# Nanobody substitutions at the interface with a Mycoplasmopsis Fido domain-containing protein

The target was a Fido domain-containing protein from Mycoplasmopsis.

Target sequence: MNFIKMKRKLMKLNKHLSKLKLKEIIVILSHSSNALEGNSFTLNETRNLFEGNTNNLESKKQSEIIEMNNYKNSIDFIFNNFEKLAINNKTITNLHKIIMYQLLSNNGEFRKHNVRIANSNVLPYDWSVIEYKLNNLNDWYYKTLINCNNDKDKENLIYEYHAKFEKIHPFSDGNGRTGRAIVLLQQFQNNLKFKYIDIKDKKFYIDALEEYQLSGDVNDLNNVFK

Starting nanobody, numbered sequentially along the chain: QVQLVESGGGLVQAGGSLRLSCAASGSISTFYIGGWYRQAPGKQRELVAAIAINGATKYADSVKGRFTISRDNAKNTVYLQMNSLKPGDTAVYYCNLRRGGFGGGGNYWGQGTQVTVSS

All structures, and all gains, losses and neutral effects described here, were computed rather than measured.

## 1. N107→Y and Y108→W

Together, the CDR3 substitutions N107→Y and Y108→W were predicted to impair binding. Neither original residue had a stable target contact. Y107 gained a hydrogen bond to the backbone of target C148, and binder F102 gained packing against target F79, while W108 remained unengaged. These added contacts did not explain the decline, and the starting design remained the parent sequence.

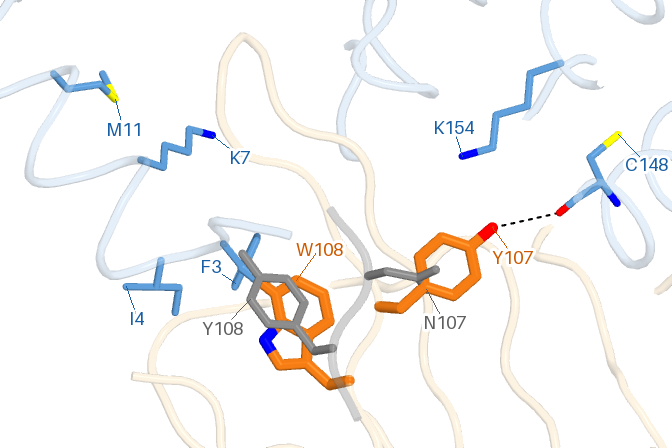
N107→Y and Y108→W with target K7, M11, C148 and K154; in close-ups, old side chains are gray, new ones orange and target residues blue. Dashes in these pictures mark polar contacts in a single prediction; the description keeps to bonds found in a majority of the models.

## 2. G100→L

G100→L in CDR3 was predicted to be strongly deleterious and was discarded. The glycine had only grazed target F82, E83, F188 and Q189, and the leucine variant could not be placed reliably on the target. The loop may have needed the small size or backbone freedom of glycine.

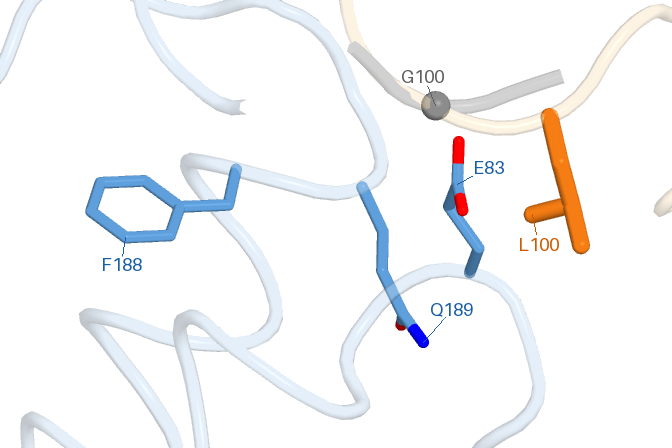
G100→L with target E83, F188 and Q189.

## 3. G104→Y

G104→Y, further along CDR3, was predicted to be roughly neutral. Marginal contact with target N191 gave way to equally marginal contact with target M11 and K12, suggesting that the ring found no surface to settle against. The parent sequence was kept.

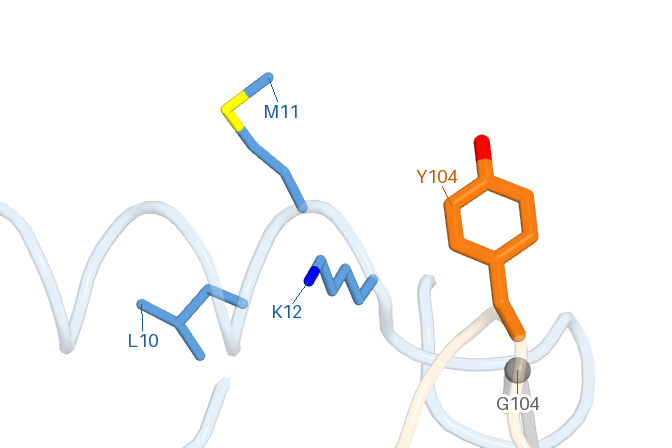
G104→Y with target L10, M11 and K12.

## 4. A52→F

Predicted affinity was much lower with A52→F in CDR2, which was not retained. The alanine methyl group had rested against target Y142, whereas the variant gave no dependable model of the complex. A phenyl ring was probably too large for this close approach to the target helix.

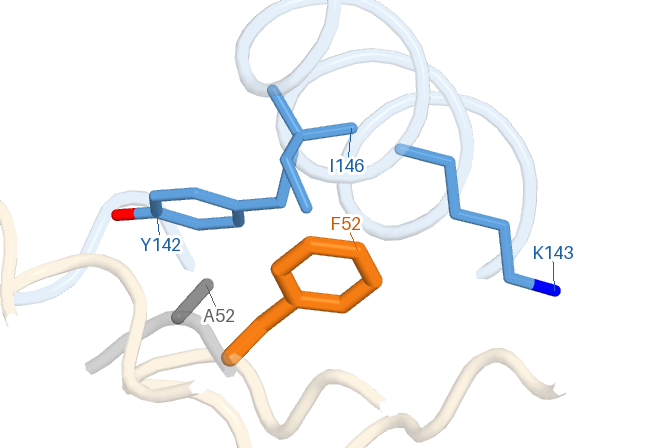
A52→F with target Y142, K143 and I146.

## 5. A50→G

A50→G in CDR2 was predicted to improve binding substantially. Alanine had packed against target I146, which glycine scarcely reached, and binder R98 gained a hydrogen bond to the backbone of target C148. Removing the methyl group may have made room for I146 and let the neighboring CDR3 seat more closely. This variant became the parent sequence.

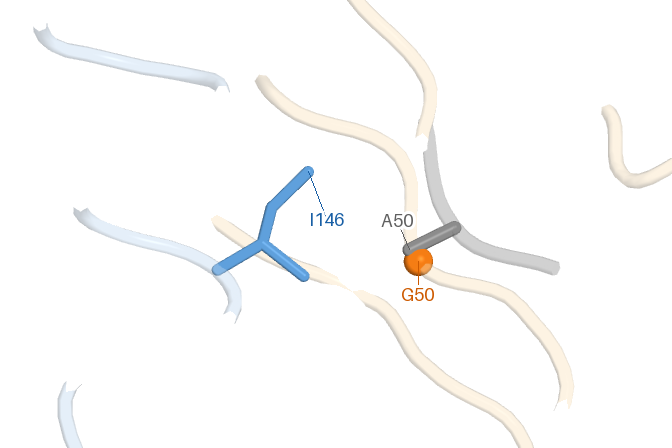
A50→G with target I146.

## 6. G100→N

The CDR3 substitution G100→N was expected to reduce affinity sharply. Where glycine had made only glancing contacts, asparagine hydrogen-bonded to the backbone of target F82 and packed against F82, E83 and Q189. Binder F102, meanwhile, lost target I25 and gained F82. Taken with the leucine result, this suggested that a side chain at position 100 disturbed the loop, even when it made contacts of its own. Glycine was retained.

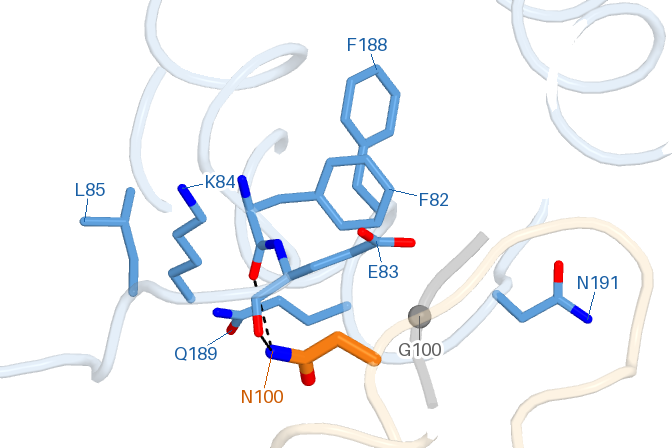
G100→N with target F82, E83, F188 and Q189.

## 7. G26→E and F102→G

Combining G26→E in CDR1 with F102→G in CDR3 was predicted to be deleterious, and neither was kept. Position 26 had no persistent target contact in either form. F102 had lain against a largely hydrophobic patch of target S18, L22, I25, F79 and F188; G102 instead formed backbone hydrogen bonds with target K12 and L13. Binder G101 switched its backbone partner from target F188 to L13, and binder I53 lost target K84. Loss of the aromatic anchor was the likelier cause, although the substitutions were not tested separately.

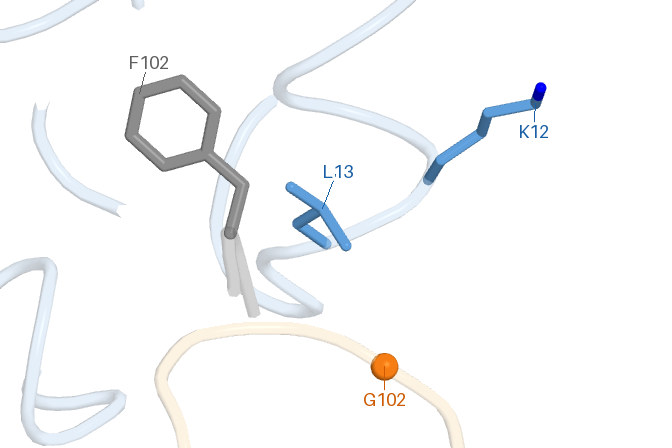
F102→G with target K12 and L13, the parent binder superimposed on the new pose.

## 8. A52→L

A52→L in CDR2 was predicted to impair binding severely, so alanine stayed. In place of the alanine contact with target Y142, no reliable binding mode emerged. An aliphatic side chain thus fared like the aromatic one, pointing to bulk as the probable difficulty.

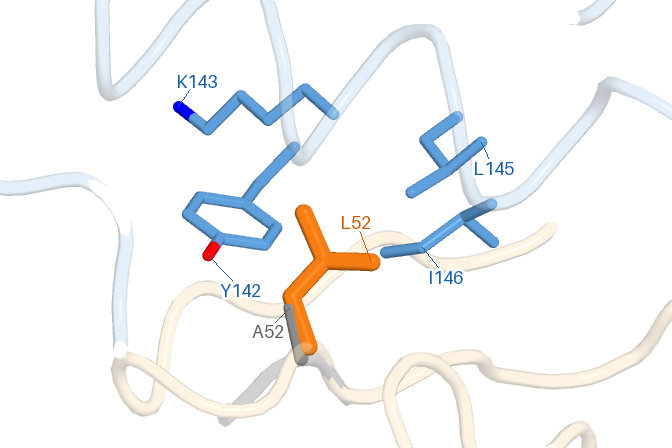
A52→L superimposed on the parent pose, with target Y142, K143, L145 and I146.

## 9. I33→K

With I33→K in CDR1, predicted affinity was far lower. Isoleucine had packed against target L145 and I146, and the lysine variant could not be positioned with confidence. Burying a charge against these two aliphatic side chains would presumably have been costly. The parent sequence was unchanged.

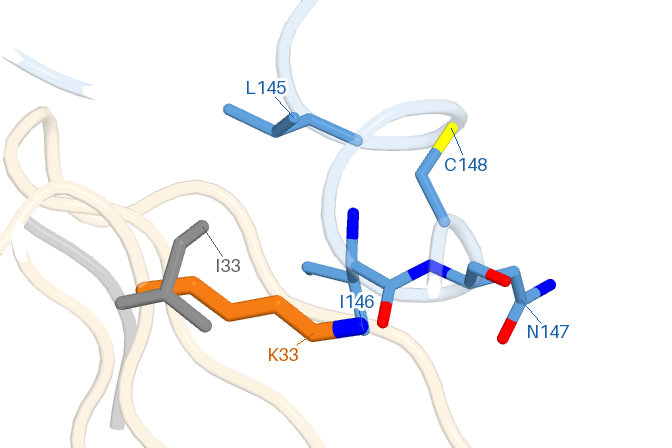
I33→K superimposed on the parent pose, with target L145, I146, N147 and C148.

## 10. T30→N and R99→T

T30→N in CDR1 and R99→T in CDR3 were jointly expected to enhance affinity. Residue 30 only brushed target E83 and K84, both before and after. Residue 99 lost its salt bridge with target E83 but kept its backbone hydrogen bond to target N191. The salt bridge therefore appeared dispensable, although the contacts neither explained the gain nor showed which substitution produced it. Both entered the parent sequence.

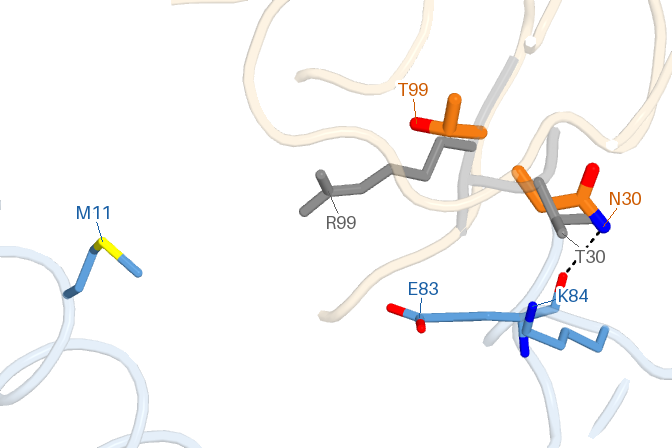
T30→N and R99→T with target M11, E83 and K84.

## 11. A52→V and F102→M

The pairing of A52→V in CDR2 with F102→M in CDR3 was predicted to be highly deleterious and was dropped. In the parent, A52 had contacted target Y142, and F102 had contacted target S18, K21, I25, F79 and F188. The variant yielded no trustworthy complex. Crowding by valine would have fitted the earlier results at position 52, but loss of the ring at 102 may also have contributed.

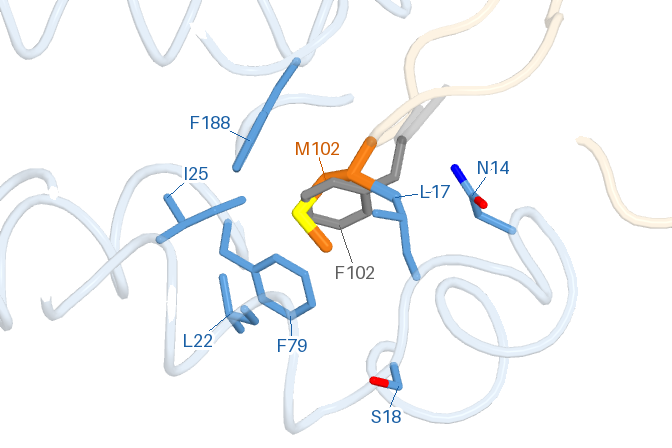
F102→M with target S18, L22, I25, F79 and F188.

## 12. G50→L

G50→L in CDR2 was expected to reduce affinity markedly. Leucine restored packing against target I146, and binder K58 gained a hydrogen bond to target N147. However, binder R98 lost its hydrogen bonds to the backbone of target L145 and C148, and binder A56 lost contact with target K143. The larger side chain seemed to hold the two surfaces apart, and glycine was kept.

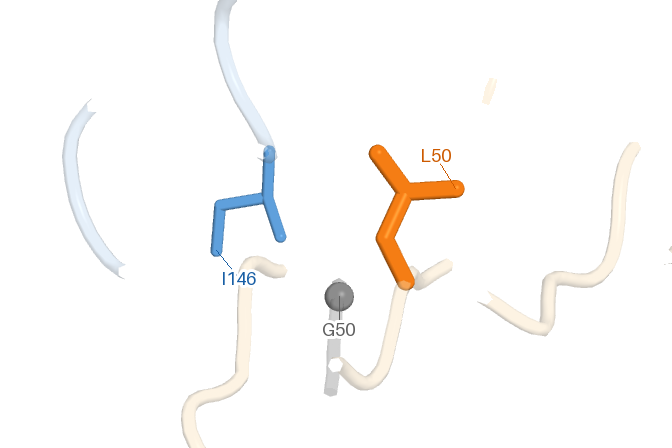
G50→L with target I146.

## 13. Y32→R

Y32→R in CDR1 was predicted to impair binding greatly and was not carried forward. Tyrosine had hydrogen-bonded to the backbone of target F82 and E83 and packed against both residues and Q189. Arginine kept those bonds and added one to the backbone of target L85, but packed only against Q189. The contacts alone did not account for so large a decline; the long, charged side chain may have been poorly accommodated.

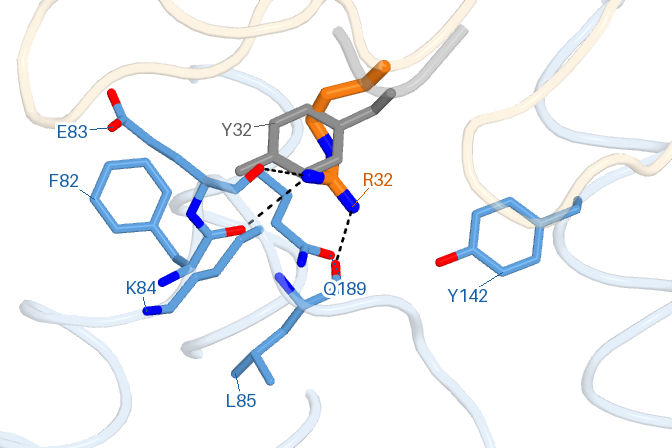
Y32→R with target F82, E83, L85 and Q189.

## 14. G50→E

Predicted affinity was much lower after G50→E in CDR2. Glutamate packed against target I146, which glycine had hardly touched, and the binder shifted. Binder I33, A52 and A56 lost their packing against target I146, Y142 and K143, respectively. New contacts from binder N30, G101 and F102 to target E83, N191 and L184 evidently did not compensate. Added bulk was again the likely cause, perhaps worsened by a charge beside a hydrophobic residue. The parent sequence was retained.

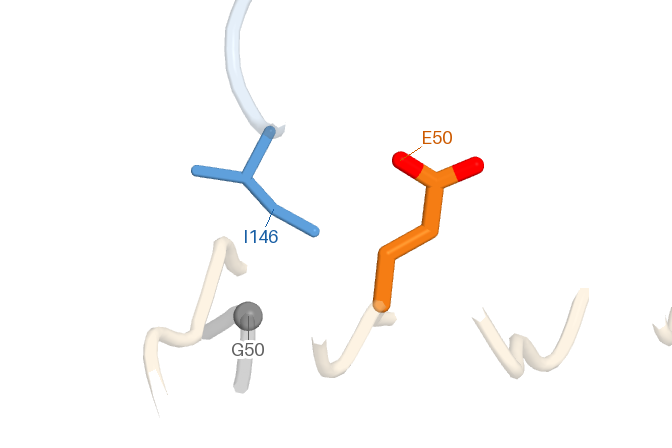
G50→E with target I146.

## 15. Y32→Q

The CDR1 substitution Y32→Q was predicted to be beneficial and was adopted. Glutamine hydrogen-bonded to the backbone of target E83 and L85, rather than F82 and E83, and retained packing only against target Q189. Arginine had given up the same packing, so that loss alone could not explain its outcome. A smaller, neutral amide, able both to donate and to accept hydrogen bonds, plausibly suited this stretch of backbone better than either alternative.

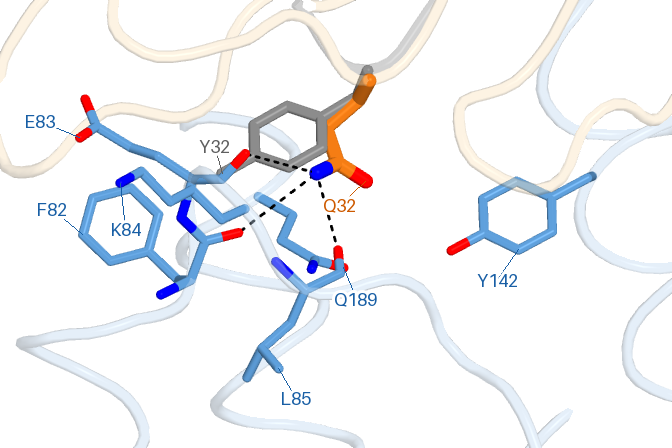
Y32→Q with target F82, E83, L85 and Q189.

## Final design and interface preferences

The best design carried T30→N, Y32→Q, A50→G and R99→T. Its predicted affinity was much higher than that of the starting nanobody, and its interface was modelled with confidence.

Final sequence: QVQLVESGGGLVQAGGSLRLSCAASGSISNFQIGGWYRQAPGKQRELVAGIAINGATKYADSVKGRFTISRDNAKNTVYLQMNSLKPGDTAVYYCNLRTGGFGGGGNYWGQGTQVTVSS

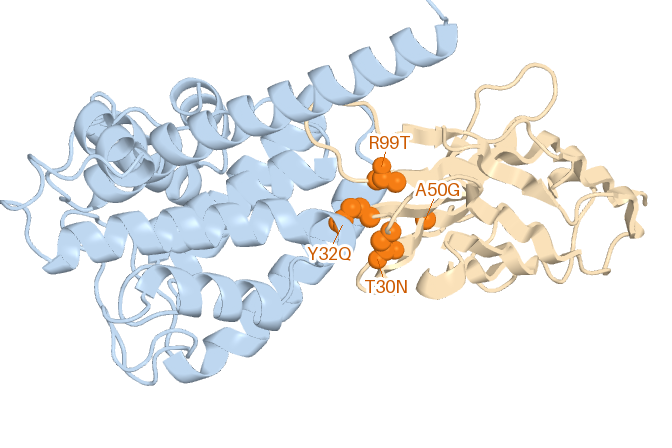
The final complex, with the target in pale blue, the binder in pale orange and side chains that differ from the start as orange spheres.

Against the target helix bearing Y142, L145 and I146, the predictions favored a close, largely nonpolar fit, with a hydrophobic residue at binder position 33, glycine at 50 and alanine at 52. Binder I53, N54 and K58 added packing, and R98 hydrogen-bonded to the backbone of target L145, I146 and C148, although these four binder positions were never varied.

Around target E83 and L85, the preferred residue at binder position 32 was glutamine, a neutral partner for the backbone, while binder S29 also hydrogen-bonded to E83. A salt bridge from position 99 appeared unnecessary. In CDR3, the predictions favored glycine at 100 and a loop whose backbone bonded to target F188 and N191, with binder F102 against target L22, I25, F79 and F188. An aromatic ring seemed preferable there, though F102 was changed only in paired substitutions.

The predictions argued against bulk at binder positions 50, 52 and 100 and against positive charge at 32 and 33. Large aromatic residues introduced at 104, 107 and 108 brought no predicted benefit. New contacts at a substituted position were a poor guide when they came at the expense of established ones elsewhere.